The target was 2'-deoxynucleoside 5'-phosphate N-hydrolase 1 from an Asgard group archaeon, or possibly one domain of that protein.

Target sequence: MIKREKNVYIACSMIKATQLDFSLLDILVKFAESQGYNPFVPGKMEDATSKEVFERDMNWLQQSARIIADVNEPSHGVGMEIMYALQNDMPVICLLNEKNRPLSRMVEGSPNTVVLMYHSKAEIEEKLNKFNLDKTKILFCSNCDNKTIHLDNYCLKC

The starting design was a 70-residue helical minibinder: SLIEEVIEAAKEEGISYRALVRYLMSQFPPDEEIIEKAEEILEEIDEAEGDEERLEELLREFYEFLEERR

A model of the two together, with the target as the first chain:
Amino acid sequence: MIKREKNVYIACSMIKATQLDFSLLDILVKFAESQGYNPFVPGKMEDATSKEVFERDMNWLQQSARIIADVNEPSHGVGMEIMYALQNDMPVICLLNEKNRPLSRMVEGSPNTVVLMYHSKAEIEEKLNKFNLDKTKILFCSNCDNKTIHLDNYCLKC
Amino acid sequence: SLIEEVIEAAKEEGISYRALVRYLMSQFPPDEEIIEKAEEILEEIDEAEGDEERLEELLREFYEFLEERR
């Protein structure tokens, strides 16, 4: 099993033949690669069993150091992946179009998540470019009295 | 089919071939040989910039490689 600190798991709730958002995929892959990261975008396999899908996704997630999550559609799977990330000190950057508010309070309130709200795909690129993945980490914050997501040692939850 | 869907995305929506390779490999369990092949294909995609026929061939080659390992 390959475990690489430069791997990022792209948590997408729904990839269907008729609903696949390739333009968002392109944006996220480009961003991750621009920062020297290897992105993985596991999708739904029509011919796979639920067990096979779960095992594939968990394998990629276990080899990843962080998550970028599309949280525009509620997803039990994305929620499970965020919880895994919390338990493994993995930072999570969530992307949410403002038209799709509200976000689950369990996701928004988790100490390892930051939510980037946007109105357009061009705005996603602008907001993502303010992040340096290498400097986005889970660290202890004395003000929060908990481990939280930080950017360059600045707590993003306070 | 998945391969026809990704070829159409590249041709009609202008999605980068690199992004499509990353997507294709992610549909299979992680494997050292798949990762190595993907890195090889990505290099060839970079060298084939502007050659749409070659880029399509590279995507199909990668997909066939993945299918043999299913």

The site spanned a target helix bearing Phe22, Asp26, Val29 and Glu33, a strand and loop running from Asn38 to Gly43, and another helix bearing Trp60. The binder laid its second helix across this surface, with help from its first helix and the flanking loops.

All structures were computed, and every verdict on binding came from a predicted score for the interface, not from measurement. Each mutant was built on, and compared with, the best design up to that point, called the baseline.

## Mutant 1: E32A

E32A ranked about level with the starting design. Binder position 32, in the third helix, made no lasting contact with the target as either glutamate or alanine, so the charge appeared dispensable. The baseline stayed as it was.

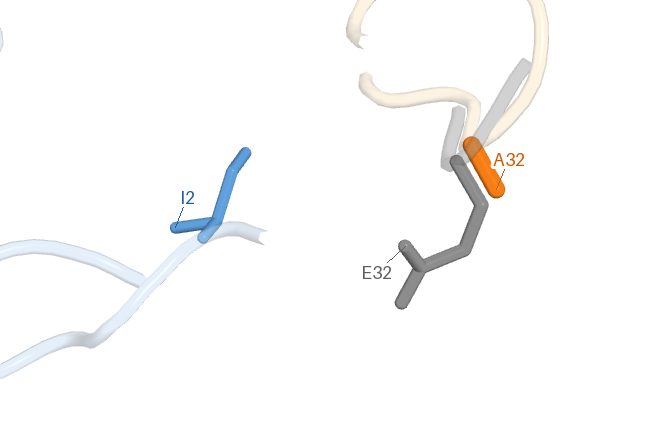
E32A near target Ile2, with the old side chain in gray, the new one in orange and target residues in blue. In every panel, a dashed line is a polar contact in that particular model; a bond that most other predictions lack is treated as absent in the text.

## Mutant 2: P30T

The P30T mutant was a poorer predicted binder and was dropped. Pro30, in the binder loop after the second helix, had rested against target Asn59, Trp60 and Gln63. With threonine, the binder could not be placed reliably. A polar, branched side chain may have fitted beside the tryptophan less well than proline's nonpolar ring.

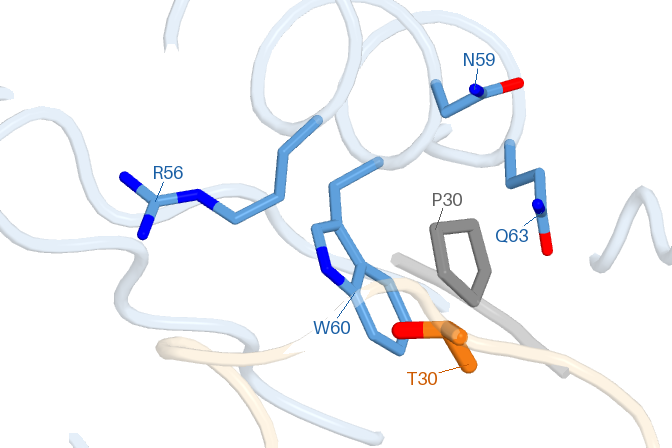
P30T, overlaid on the earlier design's pose, with target Arg56, Asn59, Trp60 and Gln63.

## Mutant 3: Q27W

Q27W ranked far worse and was discarded. At the end of the binder's second helix, Gln27 had hydrogen-bonded to the backbone of target Val41 and Gly43 and leaned on Pro42. The mutant had no dependable binding geometry. Exposed backbone suits a slim amide that can both donate and accept hydrogen bonds, and a bulky indole probably could not take its place.

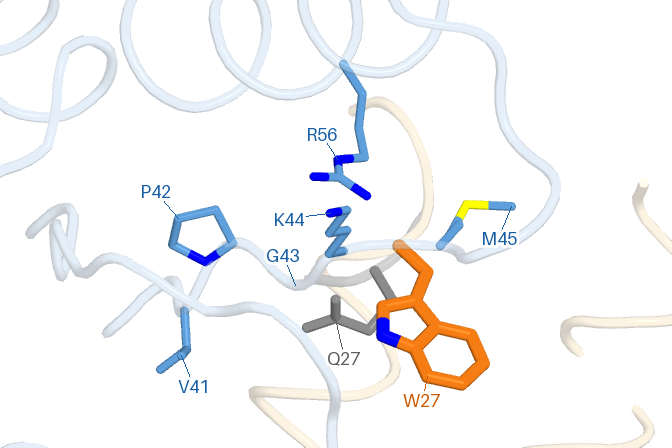
Q27W beside the target segment from Val41 to Met45, and Arg56.

## Mutant 4: R22Y

R22Y was superior by the score and became the baseline. Arg22, in the binder's second helix, had lain across target Val29, Asn38 and Pro39, with a salt bridge to Glu33 and a hydrogen bond to Asn38. Tyrosine kept that packing, added packing against Glu33, and hydrogen-bonded to both Glu33 and Asn38. Its ring plausibly covered the nonpolar patch better while its hydroxyl satisfied the polar rim. Nearby, binder Tyr23 gained contact with target Phe22, and binder Met25 with target Trp60.

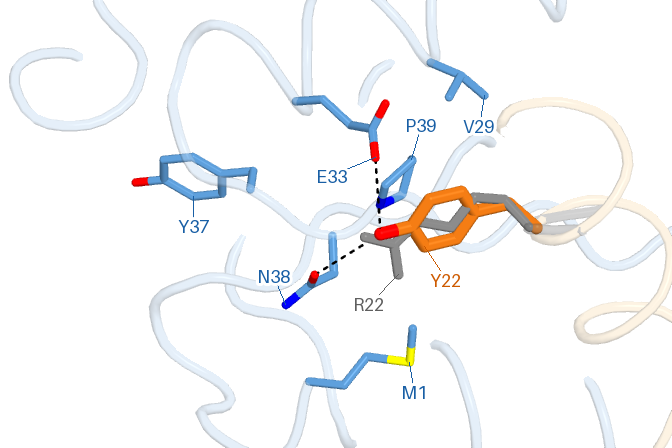
R22Y among target Val29, Glu33, Asn38 and Pro39.

## Mutant 5: I15V

I15V left the ranking essentially unchanged, and the baseline was retained. In the loop before the binder's second helix, Ile15 had touched target Phe22, Ser23 and Asp26. Valine, shorter by one carbon, lost only Ser23, suggesting that this contact mattered little.

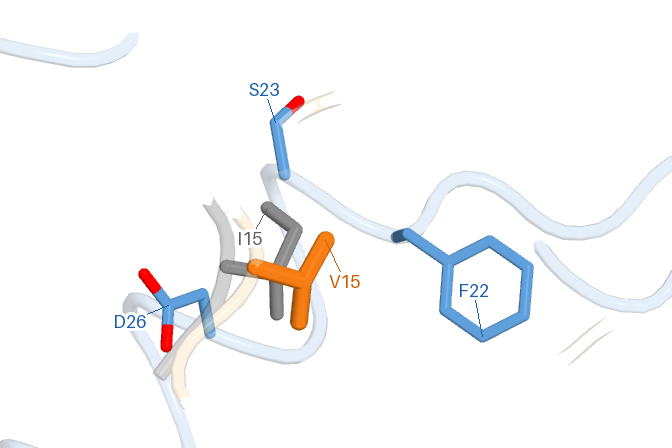
I15V with target Phe22, Ser23 and Asp26.

## Mutant 6: L42V

With L42V the design became a much poorer predicted binder, and the mutation was rejected. Leu42, in the binder's third helix, had no consistent target contact, yet the mutant could not be positioned with confidence. Interface contacts did not explain this. Valine is smaller and less favorable in helices, so it may have weakened the binder's own fold.

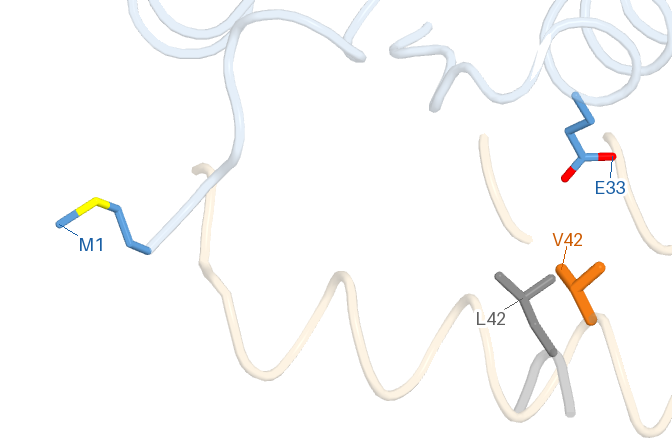
L42V with target Met1 and Glu33.

## Mutant 7: L20K

L20K proved far inferior by the score and was not kept. Leu20, in the binder's second helix, had packed against target Phe22, whereas lysine found no stable partner. Binder Tyr23 also lost Phe22, and binder Gln27 lost target Pro42, although binder Glu13 picked up Phe22. A charged side chain likely disrupted the hydrophobic cluster around that aromatic ring.

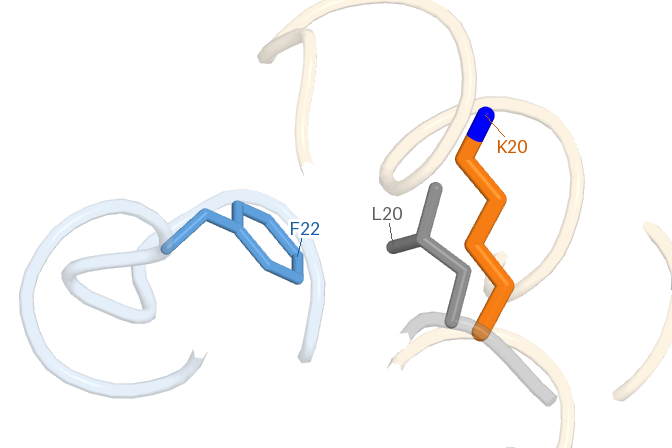
L20K beside target Phe22.

## Mutant 8: Y22L

Y22L ranked far worse, so tyrosine stayed. Binder Tyr22 had covered target Val29, Glu33, Asn38 and Pro39, while leucine gave no trustworthy model of the complex. Both arginine and tyrosine had offered long reach and a polar tip for Glu33 and Asn38. Leucine had neither, which suggested that hydrophobicity alone was insufficient here.

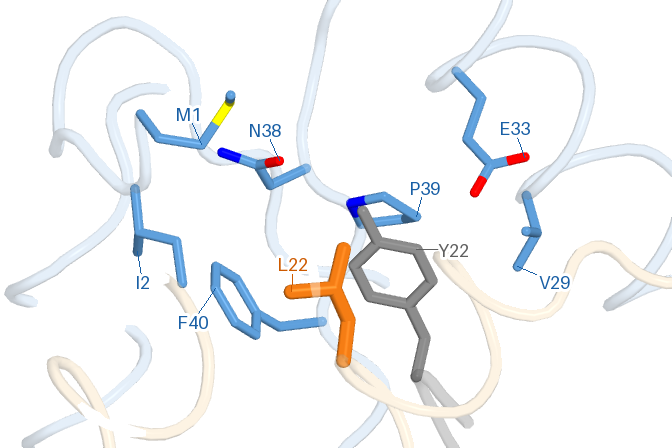
Y22L with target Val29, Glu33, Asn38, Pro39 and Phe40.

## Mutant 9: M25Y

The M25Y mutant was a far poorer predicted binder and was set aside. Position 25, in the binder's second helix, met target Phe40 and Trp60 with either side chain. The losses lay nearby: binder Tyr22 gave up its packing and hydrogen bond with target Asn38, and binder Ser26 lost target Pro42. Accommodating the new ring and its hydroxyl may have shifted the helix.

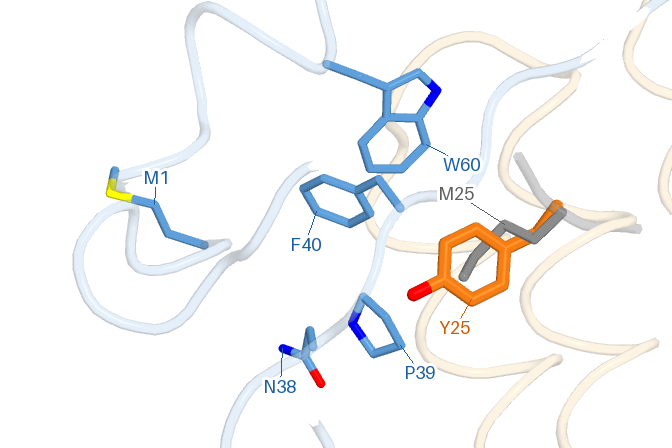
M25Y with target Asn38, Pro39, Phe40 and Trp60.

## Mutant 10: L42F

L42F scored much like the baseline and did not replace it. Neither side chain at binder position 42 engaged the target consistently. Tolerance of phenylalanine but not valine fitted the idea that the binder's fold needed a sizable hydrophobic residue here.

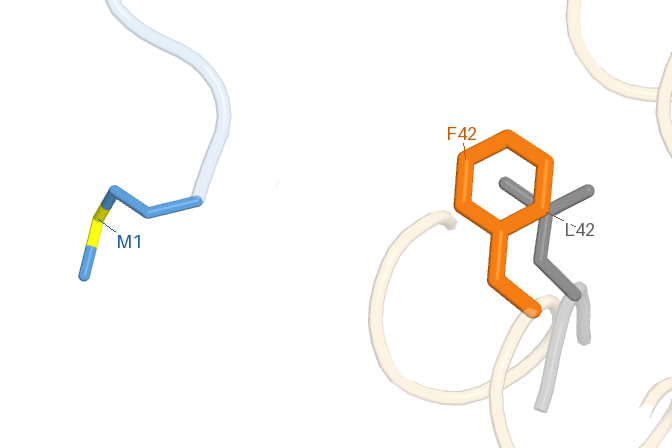
L42F near target Met1.

## Mutant 11: I15V, M25V, P29M and I35L

Together, I15V, M25V, P29M and I35L ranked better, and all were carried forward. Binder Val15 again kept target Phe22 and Asp26 but not Ser23, and binder Val25 preserved methionine's contacts with target Phe40 and Trp60. In the binder's loop, Pro29 had only grazed target Arg56 and Trp60, whereas the longer Met29 lay against Glu55, Arg56 and Asn59. In the third helix, binder Ile35 had no regular partner in the baseline, but Leu35 reached target Phe40 and Trp60.

The added packing was a plausible source of the gain, especially as I15V alone had been neutral, but no single mutation could be credited.

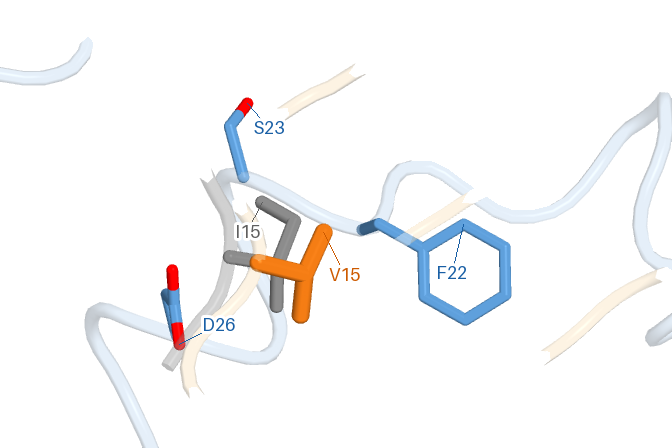
I15V, one of this mutant's mutations, with target Phe22, Ser23 and Asp26.

## Mutant 12: S16Y, Y23S, Q27W and L35M

The combination of S16Y, Y23S, Q27W and L35M was far inferior by the score, and none was adopted. Binder Ser16 had hydrogen-bonded to target Asp26, and binder Tyr23 had covered target Leu20, Phe22 and Leu25. Binder Gln27 had bonded to the target backbone at Val41 and Gly43, and binder Leu35 had met target Phe40 and Trp60. No reliable arrangement emerged for the mutant. Q27W had done similar damage alone and might have been enough, leaving the cost of the others unknown.

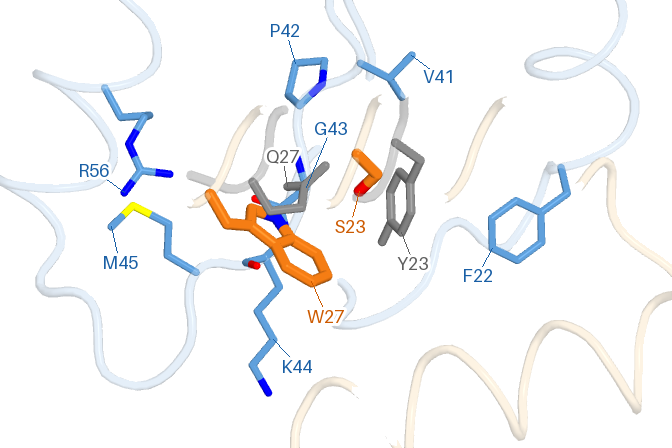
Q27W and Y23S with target Phe22, Val41 to Met45, and Arg56.

## Mutant 13: F28Y

F28Y gave a better predicted binder, which took over as the baseline. Phe28, in the binder's loop, had hydrogen-bonded to target Trp60 through its backbone. Tyrosine kept that bond and also packed against target Met45, while binder Tyr22, Leu35 and Ala38 all gained contact with target Met1. The slightly longer, more polar side chain may have suited this edge of the interface, though how it brought about the Met1 contacts was unclear.

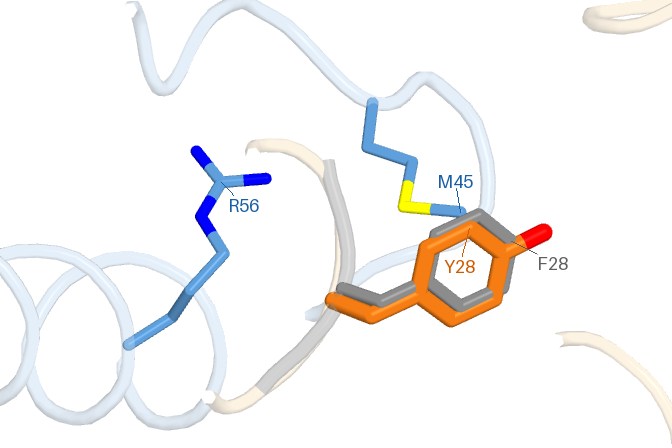
F28Y with target Met45 and Arg56.

## Mutant 14: A19G

A19G made no appreciable difference to the ranking and was not retained. Ala19, in the binder's second helix, had sat against target Val29. Glycine scarcely reached that residue, and binder Tyr22 lost it too. The rest of the interface apparently tolerated looser packing at Val29.

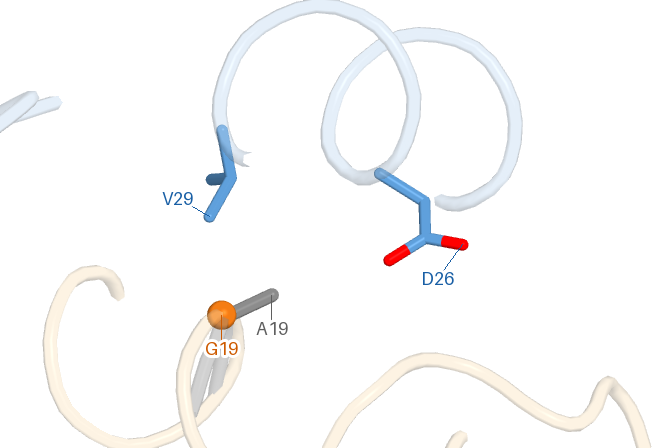
A19G with target Asp26 and Val29.

## Mutant 15: Y23F, V25M, S26G and M29K

The mutant carrying Y23F, V25M, S26G and M29K ranked far worse and was abandoned. Binder Phe23 kept target Leu20, Phe22 and Leu25 but lost Val41, and binder Met25 kept target Trp60 but lost Phe40. Binder Ser26 had nestled against target Phe40, Val41 and Pro42, hydrogen-bonding to Trp60 and the Val41 backbone. Glycine instead made backbone hydrogen bonds to target Gly43 and Arg56.

Binder Lys29 only brushed target Arg56 and Asn59, perhaps repelled by the arginine, and binder Tyr22 lost its bond to target Asn38. The center of the interface seemed to have shifted, but the blame could not be assigned to one mutation.

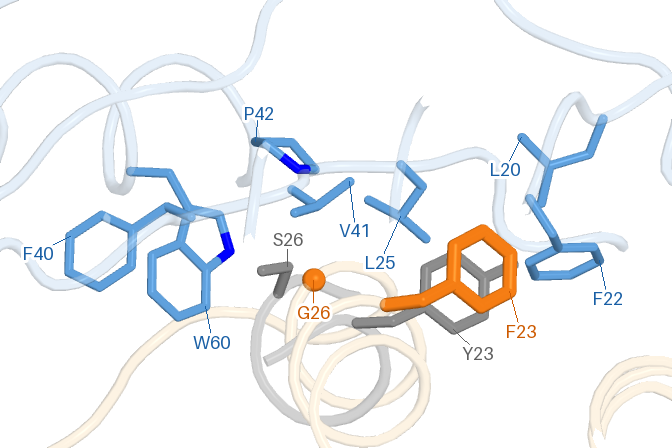
S26G and Y23F with target Leu20, Phe22, Leu25, Phe40 to Pro42, and Trp60.

## Mutant 16: V25F

V25F was neither superior nor inferior by the score, so valine remained. Like valine, phenylalanine at binder position 25 packed against target Phe40 and Trp60, though binder Tyr22 and Leu35 lost Phe40 and binder Tyr28 lost target Met45. Since a ring was tolerated here, the earlier result with tyrosine may have reflected its hydroxyl, or the different surrounding residues, more than bulk alone.

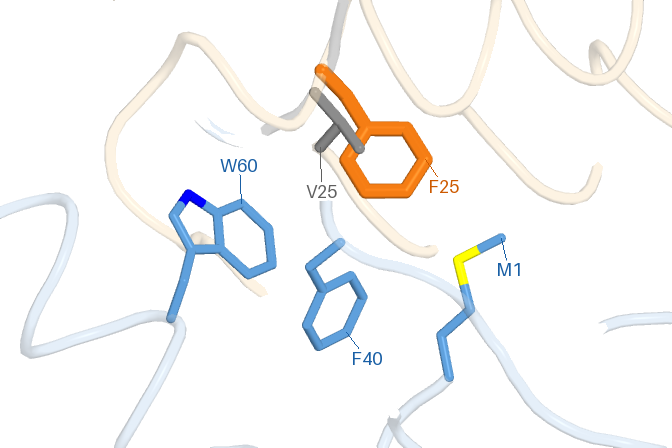
V25F with target Met1, Phe40 and Trp60.

## Mutant 17: E13L, Y22V, P30M and L35M

E13L, Y22V, P30M and L35M together made a much poorer predicted binder, and the baseline stood. In the binder's first helix, Leu13 packed against target Phe22, which glutamate had only skimmed. Binder Met30 still met target Trp60 and Gln63, added Ile2, and bonded to Asn59 through its backbone. Binder Met35 kept leucine's contacts except target Met1.

Binder Val22, however, retained only target Val29 and Pro39, losing the hydrogen bonds to Glu33 and Asn38, and binder Val25 came away from target Phe40 and Trp60. Given the Y22L result, Y22V was the likeliest cause, although it was not tested alone.

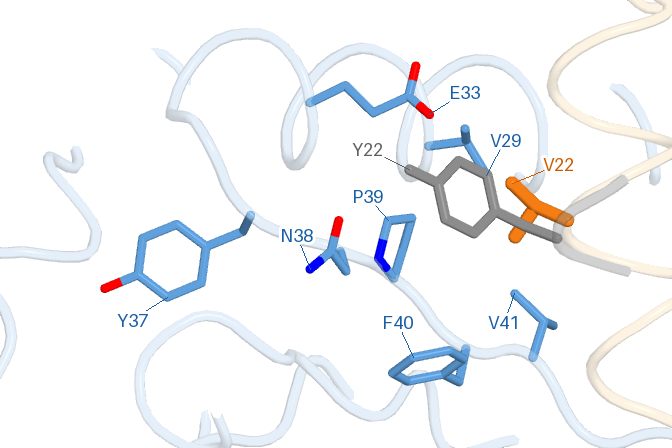
Y22V with target Val29, Glu33, Asn38, Pro39 and Phe40.

## The final design

Mutant 13 was the best design overall, carrying I15V, R22Y, M25V, F28Y, P29M and I35L. It ranked far better than the starting design, and its interface was predicted with confidence.

Final sequence: SLIEEVIEAAKEEGVSYRALVYYLVSQYMPDEEILEKAEEILEEIDEAEGDEERLEELLREFYEFLEERR

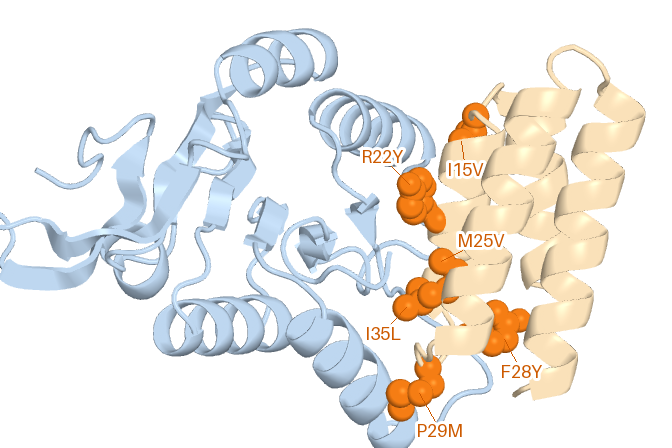
The final complex, with the target in pale blue, the binder in pale orange and side chains that differ from the start as orange spheres.

## What the target wanted

The predictions favored an interface built on the binder's second helix and the loop after it. Position 22 did best with tyrosine, whose ring covered target Val29 and Pro39 while its hydroxyl reached Glu33 and Asn38. Target Phe22 favored a nonpolar partner at binder position 20, alongside Val15 and Tyr23. The exposed target backbone at Val41 and Gly43 suited glutamine at binder position 27. Binder Ser26 also bonded there and Ser16 bonded to target Asp26, though neither was tested alone.

Around target Phe40 and Trp60, the favored design placed nonpolar side chains at binder positions 25, 30 and 35. Binder Tyr28 extended the interface to target Met45, and binder Met29 to the helix bearing Arg56. Binder positions 15, 19 and 32 tolerated trimming.

The predictions disfavored lysine at binder position 20, a short aliphatic residue at 22, tyrosine at 25, tryptophan at 27 and threonine at 30. They also favored keeping a large hydrophobic residue at binder position 42, probably to support the fold that presented the other side chains to the target.